Side-chain requirements of a minibinder against an Mce-associated membrane protein

The site on this Mce-associated membrane protein from Nocardioides poses a problem of mixed chemistry. Its strands and helices display aliphatic and aromatic side chains alongside glutamates and arginines, so a binder must cover nonpolar surface without stranding charged groups away from water. All structures and outcomes below are computed, and no statement about binding rests on an experiment.

Target sequence: MTLLLALACVGTGLLARTAVEASTREDRRQDALEVAEQAAAAILSYDHARLDEDVEAARAFLTPSFAREYAEYTGSTVEPRARRYRAVLTTEVLASGLETIEGEEATVLLYLNQTTRSSQLVAPRLDVSTVEIRLVWTDGQWLVAGVEPI

Starting design, 71 residues: QKKKKTKEEIEEKMERYFRVSREIFGGDFVTPEYQEKERKKYLEYLEEIGDPYYWGALLLPLLIFDELDDQ

Here is the predicted structure of the unmutated complex.
Amino acid sequence: MTLLLALACVGTGLLARTAVEASTREDRRQDALEVAEQAAAAILSYDHARLDEDVEAARAFLTPSFAREYAEYTGSTVEPRARRYRAVLTTEVLASGLETIEGEEATVLLYLNQTTRSSQLVAPRLDVSTVEIRLVWTDGQWLVAGVEPI
Amino acid sequence: QKKKKTKEEIEEKMERYFRVSREIFGGDFVTPEYQEKERKKYLEYLEEIGDPYYWGALLLPLLIFDELDDQ
Repeated sequence: MTLLLALACVGTGLLARTAVEASTREDRRQDALEVAEQAAAAILSYDHARLDEDVEAARAFLTPSFAREYAEYTGSTVEPRARRYRAVLTTEVLASGLETIEGEEATVLLYLNQTTRSSQLVAPRLDVSTVEIRLVWTDGQWLVAGVEPI
Repeated sequence: QKKKKTKEEIEEKMERYFRVSREIFGGDFVTPEYQEKERKKYLEYLEEIGDPYYWGALLLPLLIFDELDDQ
């Protein structure tokens, strides 16, 4: 009788641990997709009138090293052009999917719709693009370490 | 400076791309013609990478040097 109760407790404990581990993996998968979608929209959208705020908001999604690259490129290349042409870039995620998730790294494929407005355009221009976002798990959260067009 | 990708690395990326695209849109979307077109696009992109900020084109999709002025 006591042995049967002990075996049942161990079995229940093993099932509970397995269920928690599965739930944690599913939470990390969903979290990676959500972060990649939010990050893509933030890092690939800006309004010339709020560029500094937009860049700072986007940098919050990025690893320190990628944030430095992002700030350097936006400051040196994007800002002068966005101000000259009064550019507004809006990026929407059309679809996404997890490519890999291993340890503290993940990659996400995203289909994006980008709308560009500028003083040089009579009407907004739409472009569909496909990107791969690389995420690293840092201090309890996914941060974007890189973006690559496909 | 970004290192040049090997043929194996390129093919692995394309296989992941198409696998996930099938999961999103279904196998009928990812035809052999679609795969060939997307491989060609990616190879052409890789040949034009020389800038350490190769992802930066996504922030300036209209890097349009006189696009309207050329007409």

In the starting model, binder helix 1 lies across the target's strands near L109 and Y111, helix 2 reaches the target's P149 and I150, and helix 3 meets the helical face bearing the target's Y73 and R81. Each round alters the current lead, initially this design, and is judged against it.

Round 1. Together, V20I, E23L and L58M are predicted to weaken binding greatly. In helix 1, I20 keeps the valine's contacts with target G97, E99 and L109, while L23 loses a marginal approach to target L98. In helix 3, M58 retains the leucine's partners. Binder R16 and R19, however, release target E99, a possible cost that cannot be assigned to one substitution.

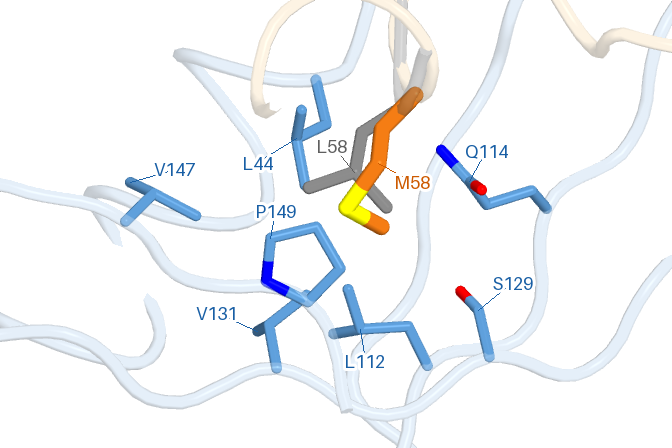
L58M near target L44, Q114, V131 and P149, with the old side chain gray, the new one orange and target residues blue. Each close-up shows one of several predicted models, with close polar atoms joined by dashes; only those that persist from model to model count as bonds in the text.

Round 2. With Y17F, I24H and Y53W, the modelled interface deteriorates severely. Previously, binder Y17 rested against target L109, Y111, T130 and I150, I24 against target A95, S96 and Y111, and loop residue Y53 against target E69, E72 and Y73. The variant has no reliable placement, so neither new contacts nor a culprit can be identified.

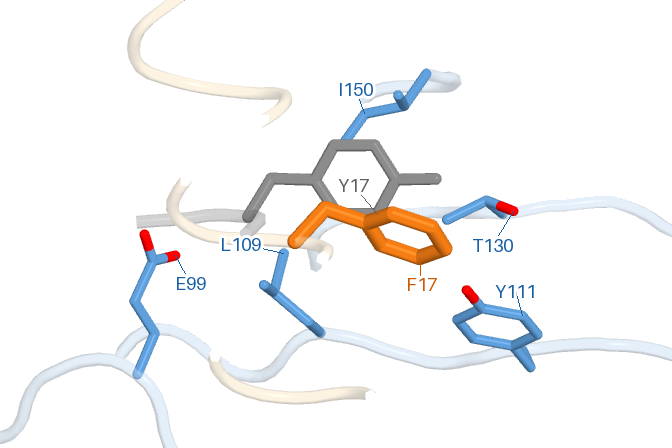
Y17F with target L109, Y111, T130 and I150.

Round 3. E23K alone is expected to reduce affinity. The glutamate only grazes target L98, and the lysine finds no stable partner. Hydrogen bonds from binder R19 to the target's E99 backbone and from binder Y34 to target Y111 disappear, suggesting that the charge reversal acts indirectly.

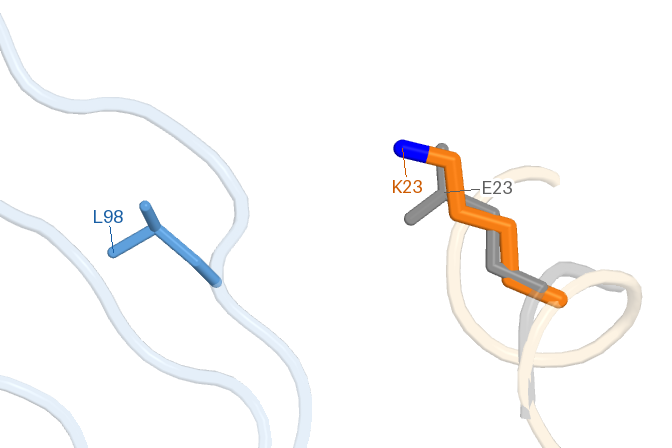
E23K beside target L98.

Round 4. K13Y is predicted to weaken binding sharply. This helix 1 lysine forms salt bridges with target E132 and E148, whereas tyrosine merely brushes the area. Removing a positive charge from between carboxylates probably accounts for much of the loss.

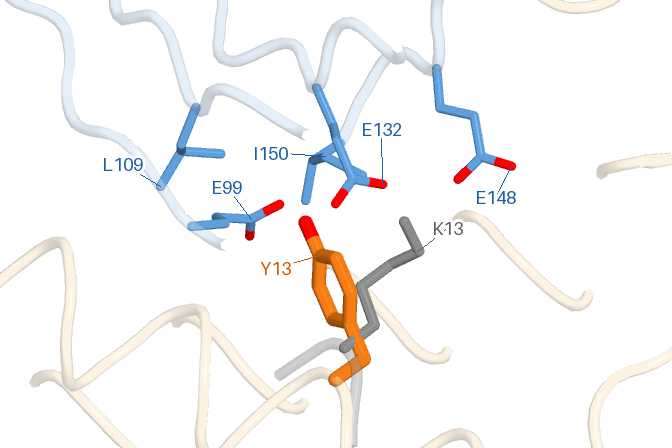
K13Y among target E132, E148 and I150.

Round 5. Y53D leaves predicted affinity about the same. The binder gives up ring contacts with target E69, E72 and Y73, but the aspartate hydrogen-bonds to target Y73, and binder Y54 and W55 gain hydrogen bonds to target E69. These may compensate, but the substitution is not retained.

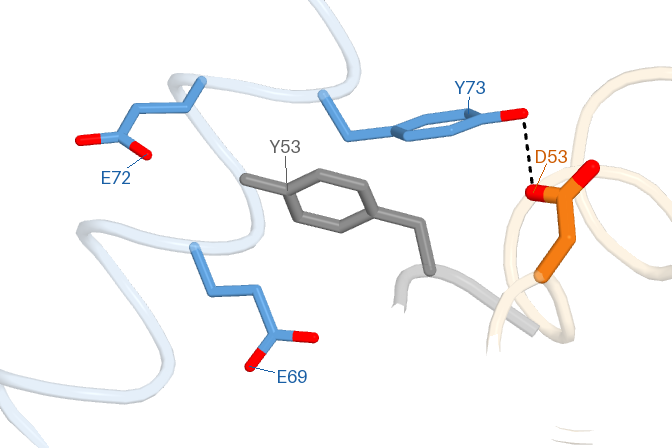
Y53D near target E69, E72 and Y73.

Round 6. P61L is expected to enhance affinity. In helix 3, the proline's contact with target L89 gives way to leucine contacts with target Q114 and D127. The pose shifts, bringing binder M14 against target I150 and binder L59 against target P149. Leucine offers longer reach and restores a backbone amide hydrogen, either of which may help seat the helix. This variant becomes the current lead.

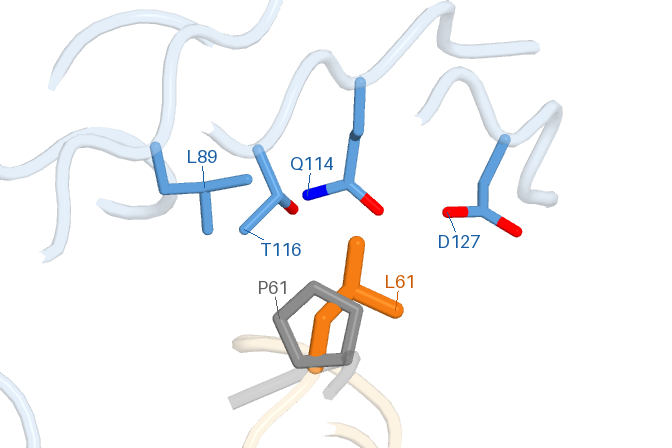
P61L with target L89, Q114, T116 and D127.

Round 7. The modelled interface is comparable after I24M, which is not kept. Methionine preserves contacts with target A95, S96 and Y111 and trades target G97 for L109, apparently covering this strand surface as adequately as isoleucine.

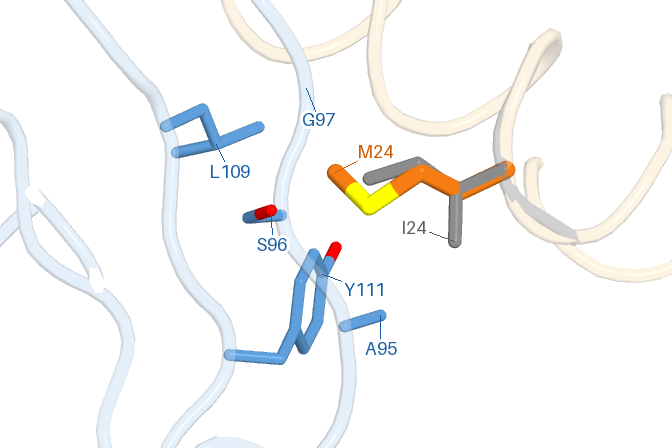
I24M against target A95, S96, L109 and Y111.

Round 8. A57L makes no clear difference to predicted binding, and the lead stands. The helix 3 alanine hydrogen-bonds through its backbone to target Y73, while leucine leans against target F66 and Y73. The added nonpolar contact may be offset by losses, including the hydrogen bond between binder Y42 and target E148.

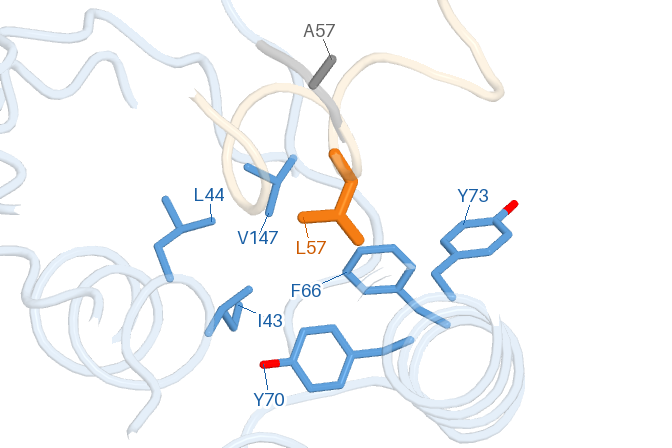
A57L near target F66 and Y73, with the old binder superposed on the new pose.

Round 9. For Y53N, expected affinity is essentially unchanged, and the lead is kept. Binder Y53 now touches target T77 and R81 and forms a backbone hydrogen bond to target Y73, whereas asparagine scarcely reaches Y73. As in round 5, the ring appears dispensable.

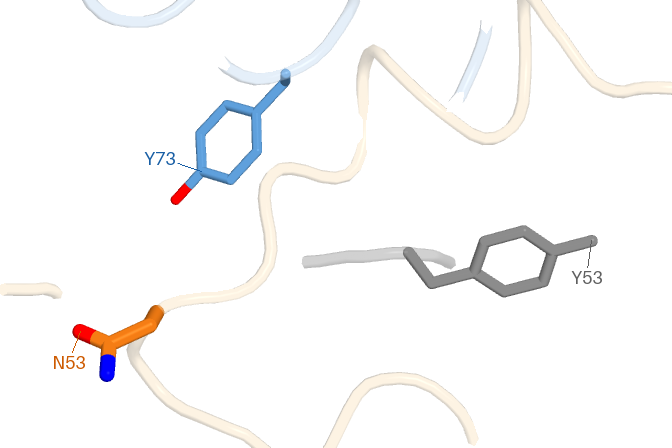
Y53N beside target Y73, with the old binder superposed on the new pose.

Round 10. The modelled interface deteriorates with S21H, F29W and P52E. Histidine reproduces the serine's hydrogen bond and packing with target Y111, and the new loop residues W29 and E52 lose contacts that were already faint. Binder I24 and F25 withdraw from target A95, but the local contacts do not reveal which substitution is responsible.

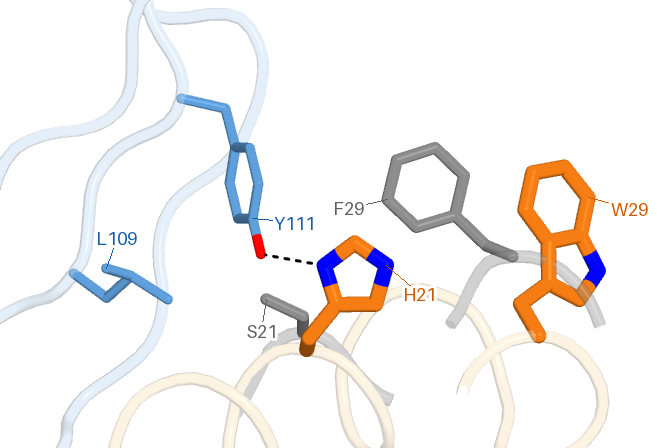
S21H and F29W with target L109 and Y111.

Round 11. Combining Y17L, Y53Q and L58I is expected to reduce affinity. Binder L17 keeps target L109 but loses Y111, T130 and I150. Binder Q53 has no lasting contact, and I58 exchanges target P149 for Y73. Since other polar residues are tolerated at position 53, reduced coverage at 17 is a plausible, though unisolated, cause.

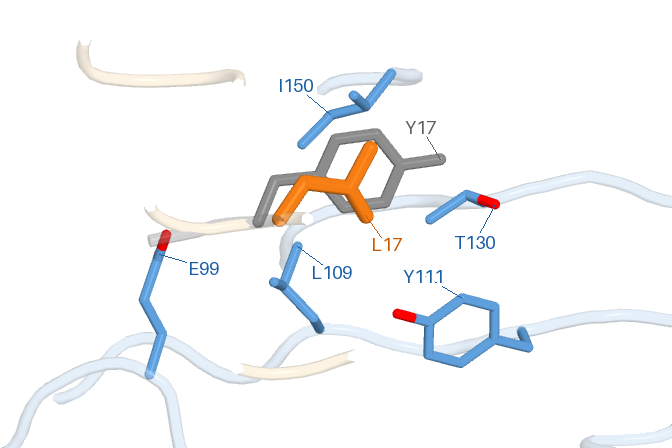
Y17L with target L109, Y111, T130 and I150.

Round 12. K13L, L59I and L60K jointly weaken predicted binding. Binder L13 still touches target I150 but cannot form the lysine's salt bridges. As the pose shifts, position 59 leaves target V147 and P149, and position 60 leaves target L44, Y46 and Y73. The lost charge at 13 echoes round 4, although a lysine introduced into nonpolar surroundings may also contribute.

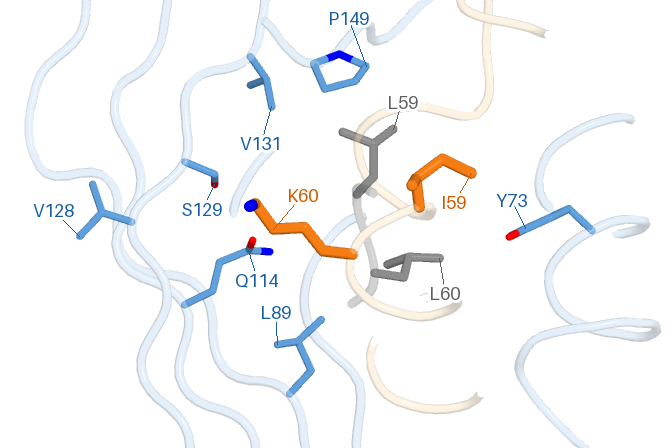
L60K and L59I with target Y73, V131 and P149.

Round 13. Predicted affinity holds roughly level with K5P, S21T and D69E, and none is carried forward. Proline removes a tenuous contact with target E148, and threonine preserves the hydroxyl and its hydrogen bond to target Y111. In helix 3, the longer acid at 69 switches its salt bridge from target R84 to R81, so charge pairing survives.

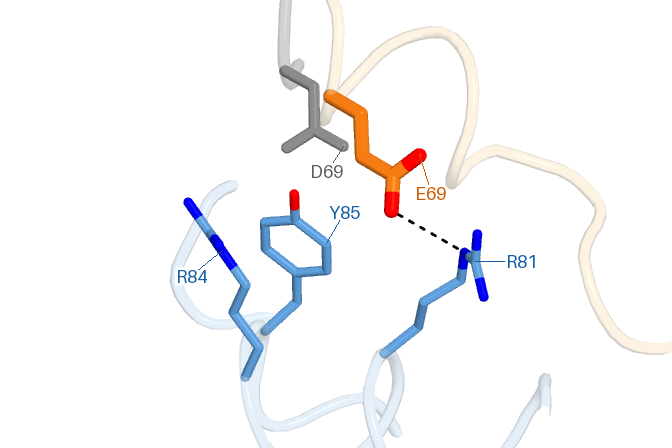
D69E near target R81, R84 and Y85.

Round 14. Y17H, L59F and D69E are together predicted to weaken binding. Histidine retains target L109 and I150 but loses Y111 and T130, while phenylalanine abandons target V147 and P149 and only skims Y73. Binder E69 behaves as in round 13, which suggests that the poorer packing at 17 or 59 matters more.

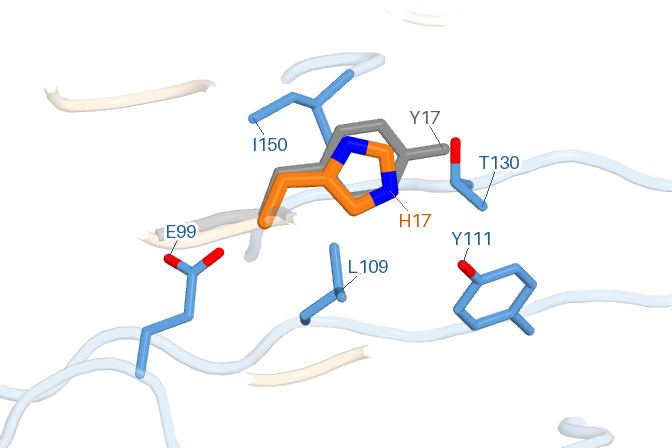
Y17H with target L109, Y111, T130 and I150.

Round 15. With I24V, I49F and L60A, the modelled interface improves. Valine keeps only target Y111, and position 49 in helix 2 remains without a steady partner. Alanine relinquishes target L44, Y46 and Y73 and touches D127. The pose shifts, and binder P52 meets target E148 while binder Y54 meets target F66. Less bulk may allow helix 3 to settle differently, but no substitution can take individual credit. All three enter the current lead.

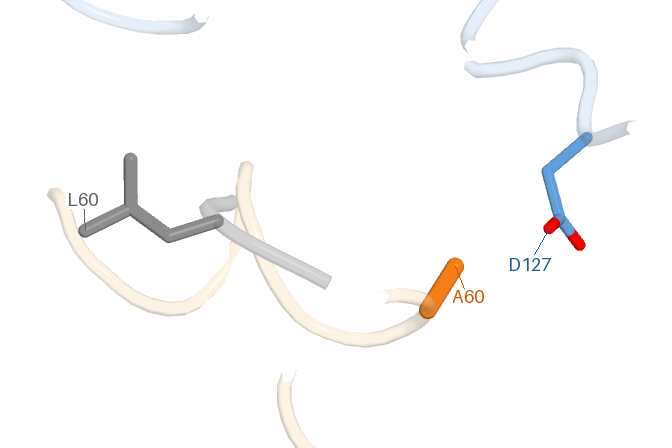
L60A beside target D127, with the old binder superposed on the new pose.

Round 16. F65I is expected to reduce affinity. The helix 3 phenylalanine spans target R81, A82, Y85 and A87, whereas isoleucine reaches only R81 and Y85. Salt bridges from binder D66 to target R81 and from binder D69 to target R84 also vanish, so the broad ring may help position the neighbouring acids.

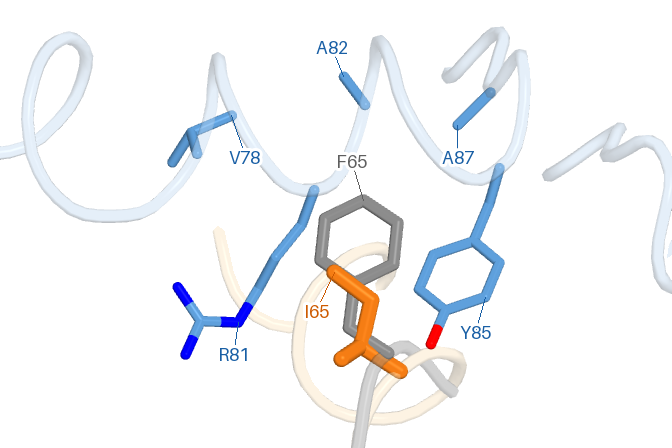
F65I among target R81, A82, Y85 and A87.

Round 17. Tested alone on this lead, D69E weakens predicted binding. Aspartate now bridges both target R81 and R84. Glutamate keeps R84 but loses R81 and a backbone hydrogen bond to target Y85, and the pose moves. Given round 13, the cost of the extra methylene seems to depend on the pose and the accompanying substitutions.

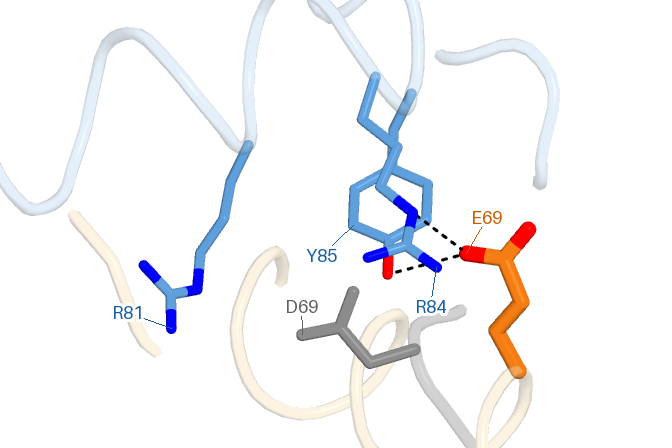
D69E with target R81, R84 and Y85.

Round 18. F18Y has no evident effect on expected affinity and is not adopted. Neither ring at this helix 1 position makes sustained contact with the target, so the added hydroxyl presumably has nothing there to engage.

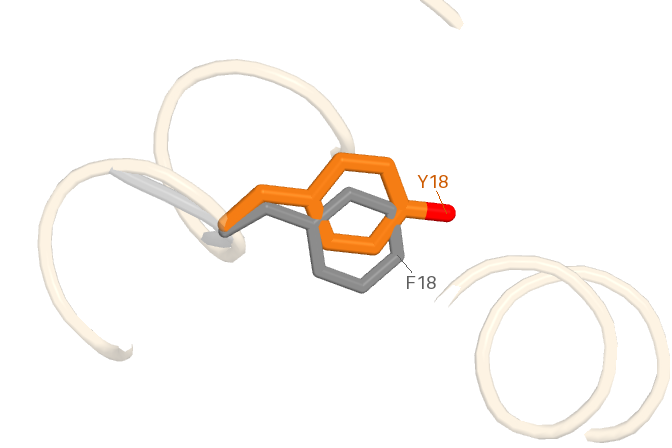
F18Y, with no target residue close enough to be drawn.

The best design is that of round 15, carrying I24V, I49F, L60A and P61L. Its interface is confidently modelled, and it is predicted to bind more strongly than the starting design.

Final sequence: QKKKKTKEEIEEKMERYFRVSREVFGGDFVTPEYQEKERKKYLEYLEEFGDPYYWGALLALLLIFDELDDQ

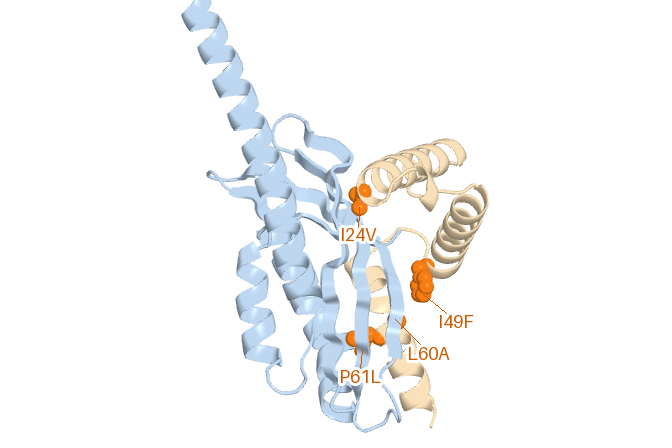
The final complex, with the target pale blue, the binder pale orange and side chains that differ from the start as orange spheres.

On the target's strands, the predictions favor a positive charge at binder position 13, where lysine pairs with target E132 and E148. They also support tyrosine at 17 over target L109, Y111, T130 and I150, although its replacements appear only in combinations. A hydrogen-bonding side chain at 21 and a nonpolar one at 24 accompany it at target Y111, while binder R16 and R19 engage target E99.

In binder helix 3, the predictions favor leucine over proline at 61, phenylalanine at 65 against target R81, A82, Y85 and A87, and the short acid aspartate at 69 between target R81 and R84. Binder Y54 sits among target F66, Y70 and Y73, though its importance is untested, and alanine at 60 is supported only alongside V24 and F49. Positions 18 and 53 allow some latitude. The models argue against removing the charge at 13, placing lysine at 23, shrinking the ring at 65 or, in the final pose, lengthening the acid at 69.